# Editing a minibinder against UPF0146 protein KBA97_05270

The target was UPF0146 protein KBA97_05270, from unclassified Methanothrix.

Target sequence: MERSMMTISSLRGGEDLADYIAQNYSGQVVEVGAGHVAHVALLLAARGLQVMLTDREERLLAGLKVEKDDIFSPRLELYRGAGLIYSIRPPLEMQLAMGDLAAKVGADVLVRPLMDEVAQLPGFSRRLVNWREASFFLFIRDSSNDRDNCSRRRDPSNSRRRGSHLKKY

Starting binder: MTAELRRALRDLTYGYHRLTNDLLYDFEEEHGGNYTAEERRAVERILRRITRDYRRALRRILRRLQ

In silico complex, binder last:
């Protein structure tokens, strides 16, 4: 009765993580390295986000399609239009690859690390976010002449109130 | 050779990611979120060993790619 019927495990703080993402992003978001956990993705979909899961193998996970893709050689068209690319406990090498991809398609990056292993991503400002039971790192494209076209991030008025909503590190 | 090494990097990295997440989620389900300090330390020992083996294999691949 035990684990064979529970292939979909919950993530501690996963509801709070999903709430944060849904409050701060709209449209498409992408999970890299979906594994066996769809809890966050299902909550995001319930909140109206278009969630795509990617992993090394295509399959169905809790009714969601997992697209086959290799983050080290990604099919860029899968990610065009995404506001956020996120992963749960990715190793450092995967984080670096996510950053390269996100820079190419104009997405932010979110990492919930395994322990304290978190990359620096060239071209991004890294911020630790503590949101209720969720703790994770958010990577926002650096401001530049070629201003970020990430229109998927909610609440443009946050730039007018930047001291009250997003804090730099 | 380079294509083979890149495939090895992918397989190692995704495999490690899957293994660590599966271990942690299985541990959480077996214990219902309640652990003794001994149980937590036991899982951390396993994670450290897996990570050490991952790092060793990773270094070999990266050295050959440079």
């Amino acid at each position: 009765m035990e684990r064979s019927m529970m292939t979909i495990s919950s993530l501690r703080g996963g509801e709070d993580l999903a709430d944060y993402i849904a409050q701060n992003y709209s449209g498409q978001v992408v999970e890299v390295g979906a594994g066996h956990v769809a809890h966050v993705a299902l909550l995001l979909a319930a909140r109206g986000l278009q969630v795509m899961l990617t992993d090394r193998e295509e399959r169905l996970l809790a009714g969601l399609k997992v697209e086959k893709d290799d983050i080290f050689s990604p099919r860029l068209e899968l990610y065009r239009g995404a506001g956020l690319i996120y992963s749960i406990r990715p190793p450092l090498e995967m984080q670096l690859a996510m950053g390269d991809l996100a820079a190419k398609v104009g997405a932010d990056v979110l990492v919930r690390p395994l322990m304290d292993e978190v990359a620096q991503l060239p071209g991004f400002s890294r911020r630790l976010v503590n949101w209720r039971e969720a703790s994770f790192f958010l990577f926002i494209r650096d401001s530049s002449n070629d201003r970020d076209n990430c229109s998927r991030r909610r609440d443009p008025s946050n730039s007018r109130r930047r001291g009250s909503h997003l804090k730099k590190y | 050779m380079t294509a083979e090494l890149r495939r090895a990097l992918r397989d190692l990295t995704y495999g490690y990611h899957r293994l660590t997440n599966d271990l942690l989620y299985d541990f959480e389900e077996e214990h219902g979120g309640n652990y003794t300090a001994e149980e937590r330390r036991a899982v951390e020992r396993i994670l450290r060993r897996i990570t050490r083996d991952y790092r060793r294999a990773l270094r070999r691949i990266l050295r050959r790619l440079q």

All structures and outcomes came from computational prediction, with none measured experimentally.

1. The first candidate combined T13S and Y14G in the binder's first helix with L58H in its second. The modelled interface deteriorated sharply, so the starting design remained the baseline. Binder Y14 had nestled against target D55, R56, I71, F72 and M94 and hydrogen-bonded to the I71 backbone; glycine only grazed R56. Serine lost threonine's contacts with target F72 and M94, although both it and the new histidine bonded to target E93. The binder also shifted. Losing the aromatic ring plausibly hurt, but that edit was never tested alone.

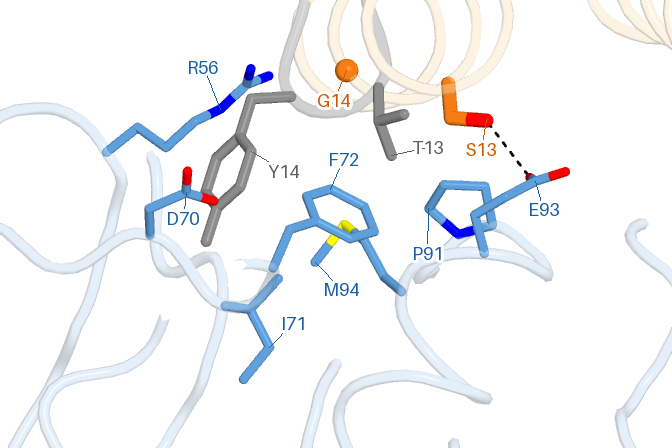
Y14G and T13S are shown near target R56, I71, F72 and M94, with old side chains gray, new ones orange and target residues blue. These views use one predicted model apiece and draw its polar contacts as dashes; a bond that most other predictions lack is treated as absent in the text.

2. With E29D, in the first helix, the modelled interaction got stronger, and this became the baseline. Glutamate had only brushed target S9, whereas aspartate rested against it and formed a hydrogen bond. The shorter side chain probably placed the same charge better for meeting the serine.

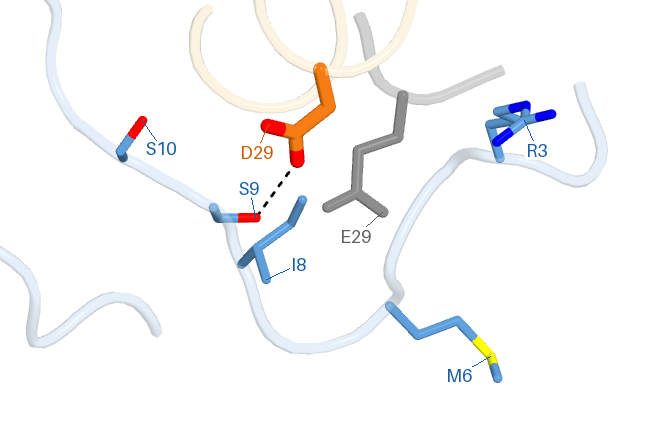
E29D is shown with target I8, S9 and S10.

3. R10K, early in the first helix, left predicted binding about the same and was not kept. Arginine had touched target D70 and F72, while lysine reached only D70. A positive charge near that aspartate may have been sufficient.

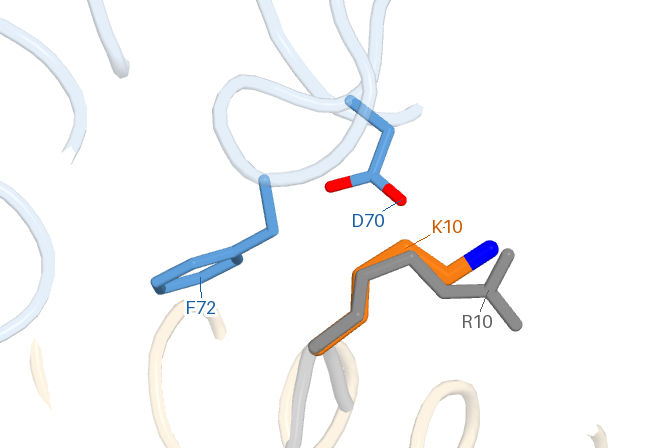
R10K appears beside target D70 and F72.

4. R55D reversed a charge on the second helix. The modelled interface held steady, and the baseline stayed. A salt bridge to target E117 disappeared with nothing replacing it, suggesting that this pair contributed little.

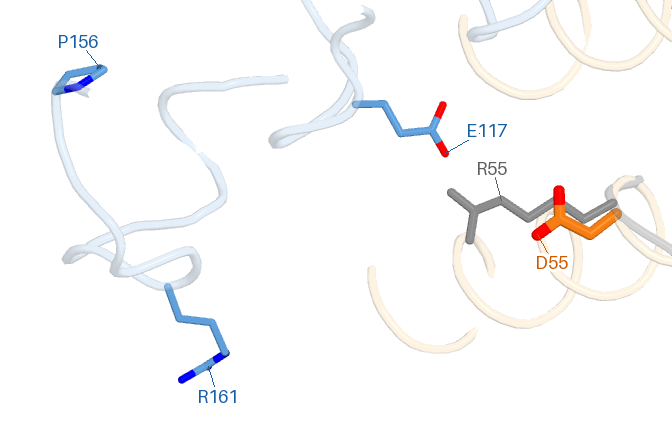
R55D is drawn with target E117, P156 and R161.

5. The candidate carrying Y25F was predicted to bind about as well as the baseline and was set aside. Either ring, projecting from the first helix, lay against target S10, L11 and V37, so the tyrosine hydroxyl seemed dispensable.

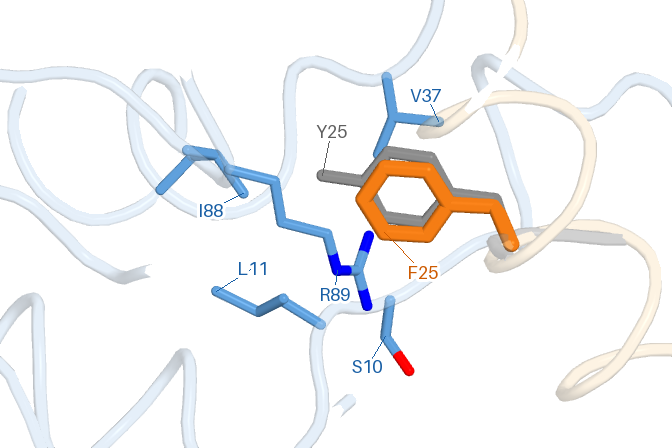
Y25F is shown among target S10, L11 and V37.

6. Y25F returned alongside E28M and R59E; the modelled interaction got weaker, and all three were dropped. Methionine could not keep glutamate's salt bridge to target R12, the phenylalanine touched target I8 instead of S10 and L11, and binder D29 lost its bond to target S9. Binder position 59 made no lasting contact either way. Since Y25F alone was tolerated, the added edits or the combination were the likely cause.

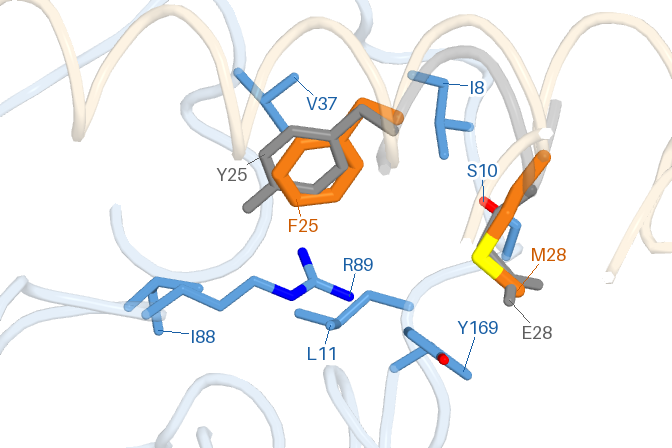
Y25F and E28M appear with target I8, S10, L11 and V37.

7. E44K, on the second helix, made little difference to the modelled interface and was not adopted. Glutamate's hydrogen bond to target Y169 vanished, as did the contacts that binder L24 and R40 made with that tyrosine. These particular contacts appeared expendable.

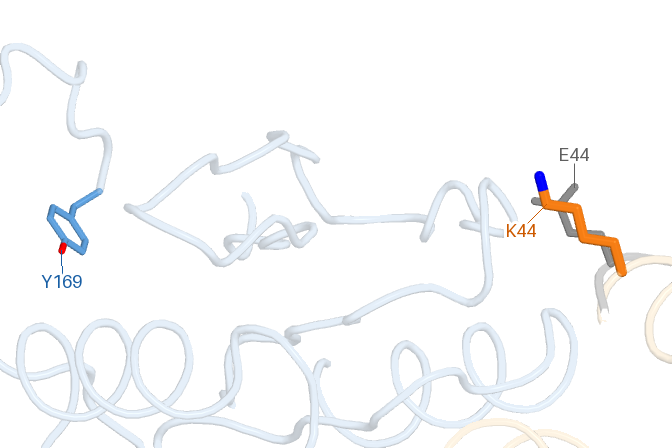
E44K is shown beside target Y169.

8. With Y25L, the candidate was predicted to bind worse, so tyrosine stayed. Leucine still met target V37 but no longer S10 or L11. The binder moved, losing the links from its E28 and D29 to target R12 and S9. Given that phenylalanine alone had been tolerated, this patch seemed to need the breadth of an aromatic ring.

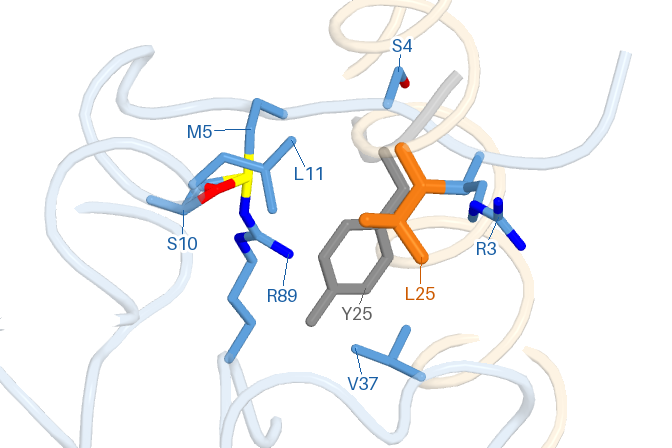
Y25L is drawn with target S10, L11, V37 and R89.

9. H17F and L24V in the first helix came with V43L in the second. The modelled interface improved, and all three joined E29D in the baseline. Phenylalanine gave up histidine's hydrogen bond to the target I88 backbone but kept its contacts with target G33, P90, P91 and M94 and added R89. Binder V24 still touched target R89 but not Y169, which binder L43 now reached. A nonpolar ring may have suited the prolines and methionine, though no single edit could be given the credit.

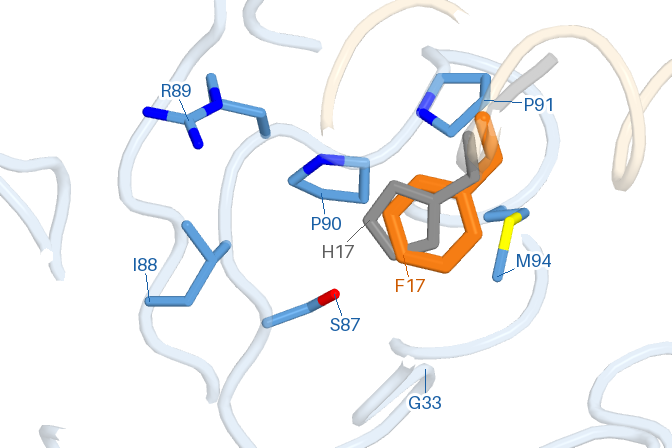
H17F is shown among target G33, R89, P90, P91 and M94.

10. Next came N21F, Y35W and R55H, in the first helix, loop and second helix respectively. The modelled interaction got much weaker, and none was retained. Binder N21 had hydrogen-bonded to target R89 and the I88 backbone; phenylalanine, unable to do so, lay against target G35, V37 and I88. Tryptophan lost tyrosine's bond to target R12, and histidine replaced the salt bridge to target E117 with a hydrogen bond. The lost polar contacts were a plausible cause, with each edit's share unknown.

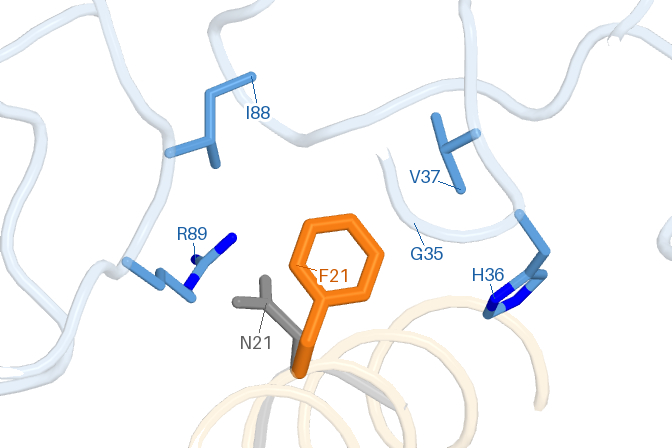
N21F appears with target G35, V37, I88 and R89.

11. Under L9R, F17Y and N21Q, all in the first helix, the modelled interface deteriorated, leaving the baseline in place. Yet arginine gained a salt bridge to target E93, tyrosine bonded to the backbones of target G33 and I88, and glutamine kept asparagine's bonds. Elsewhere, binder T13 and Y14 lost target M94, and binder Y25 lost target R89. The larger side chains may have disturbed neighbouring packing by more than the new bonds repaid.

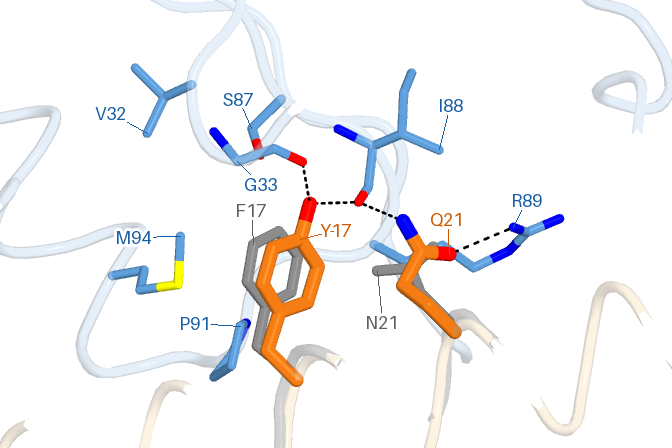
F17Y and N21Q are drawn with target G33, I88, R89 and M94.

12. T13I produced no appreciable change in predicted binding and was not carried forward. Isoleucine preserved threonine's contacts with target F72, P91 and M94 and added E93. Either branched side chain apparently fitted this largely nonpolar patch.

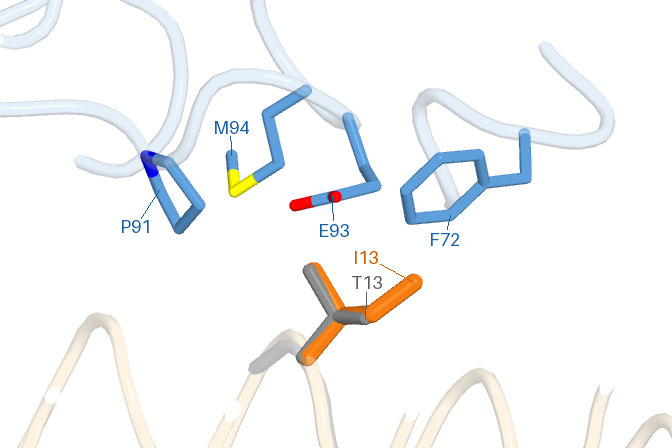
T13I is shown with target F72, P91, E93 and M94.

13. R10K, R18H and R64A together left the modelled interaction about as strong, and the baseline stood. Lysine lost the salt bridge to target D70 but bonded to target S73, while histidine traded a salt bridge with target D55 for a hydrogen bond. Binder position 64 stayed out of contact. Neither bridge seemed essential when other polar contacts were available.

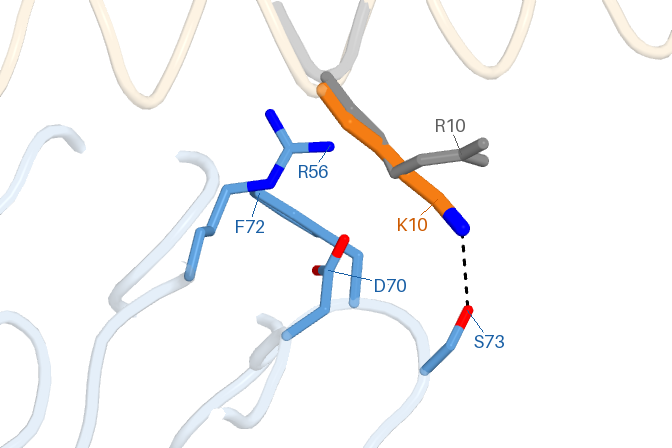
R10K appears near target D70, F72 and S73.

14. For L19R, in the first helix, predicted binding was essentially unchanged, and leucine was retained. Neither side chain made a persistent contact with the target, which probably explained why the added charge mattered so little.

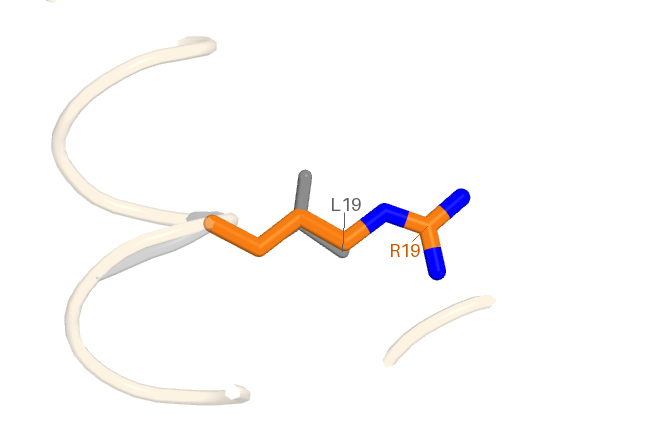
L19R is shown with no target residue near enough to draw.

15. The candidate combining R7Q, R10K and T13I was predicted to bind much like the baseline and did not replace it. Glutamine only skimmed target R56, lysine kept the salt bridge to target D70, and isoleucine again added target E93. Binder Y14 gained a hydrogen bond to target D70, but these additions brought no evident benefit.

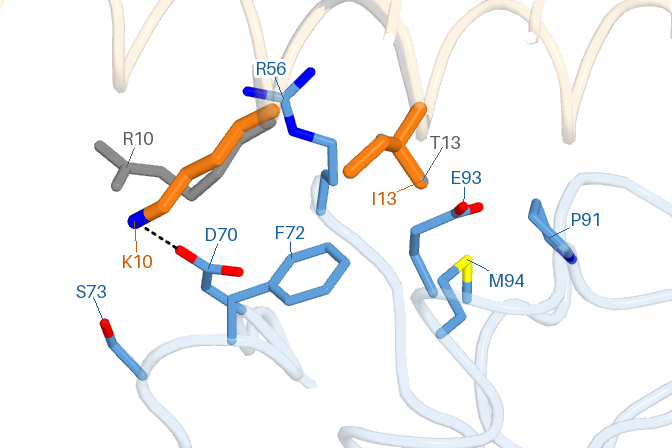
T13I and R10K are drawn with target D70, F72, P91 and E93.

16. When R10K and T13I were joined by Y16K, the modelled interface stayed level, and the edits were left behind. Binder K16, in the first helix, kept tyrosine's contact with target P91 and formed a salt bridge to target E117, while binder R55 lost its own bridge there. One positive partner may simply have replaced another.

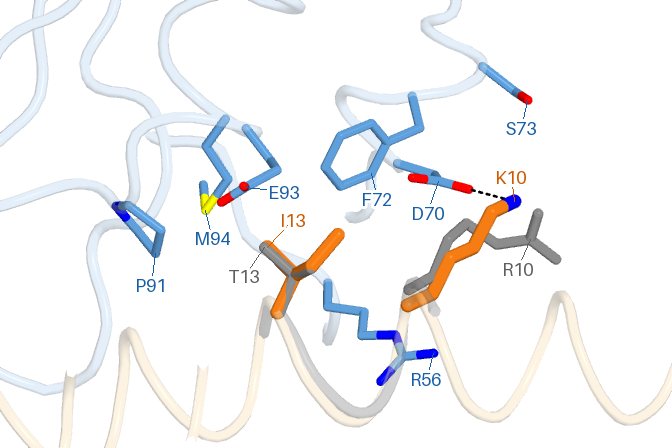
T13I and R10K appear with target D70, F72, P91 and M94.

17. With R10K, D29Q and E30D, the modelled interaction got weaker, and the baseline was kept. Glutamine lost aspartate's hydrogen bond to target S9, and binder position 30 lost a glancing contact with target R3. Binder N21 also let go of the target I88 backbone, and binder Y25 of target S10 and R89. Because R10K had been tolerated repeatedly, the other two edits were the likelier cause, though they were not separated.

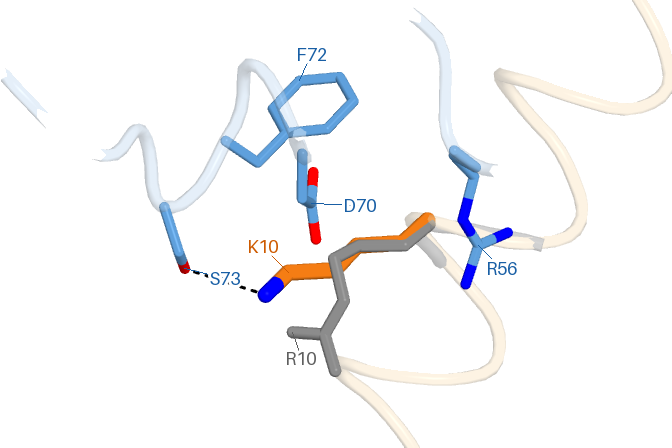
R10K is shown with target R56, D70, F72 and S73.

The best design overall was candidate 9, carrying H17F, L24V, E29D and V43L. It was predicted to bind far better than the starting design, and its interface was modelled with confidence.

Final binder: MTAELRRALRDLTYGYFRLTNDLVYDFEDEHGGNYTAEERRALERILRRITRDYRRALRRILRRLQ

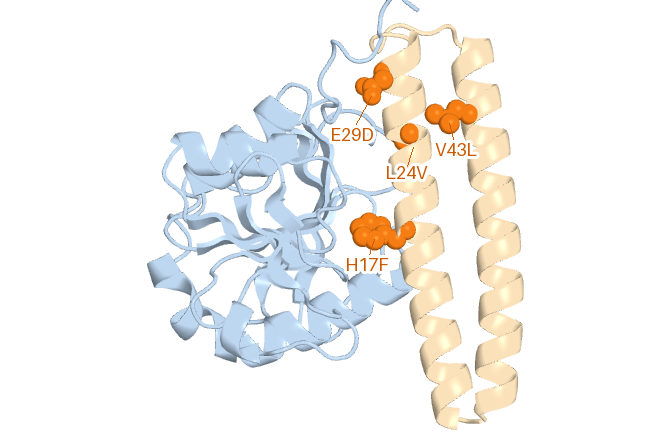
The final complex is shown with the target pale blue, the binder pale orange and the side chains that differ from the start as orange spheres.

The predictions favored a first helix carrying three aromatic side chains: Y14 against target R56, I71 and F72; F17 against target P90, P91 and M94; and tyrosine or phenylalanine at position 25 against target L11 and V37. They also favored short polar side chains, with binder N21 bonding to target I88 and R89, and binder D29 to target S9. Binder E28 and Y35 engaged target R12, while binder L43 met target Y169. Of these preferences, only those at positions 25 and 29 rested on single edits.

Binder position 13 accepted threonine or isoleucine, and positions 10, 19, 44 and 55 tolerated the single edits tried. The predictions disfavored leucine at binder position 25, along with combinations that removed the ring at 14, enlarged 21 or neutralized 28 or 29. Extra hydrogen bonds and salt bridges did not by themselves ensure a better modelled interface.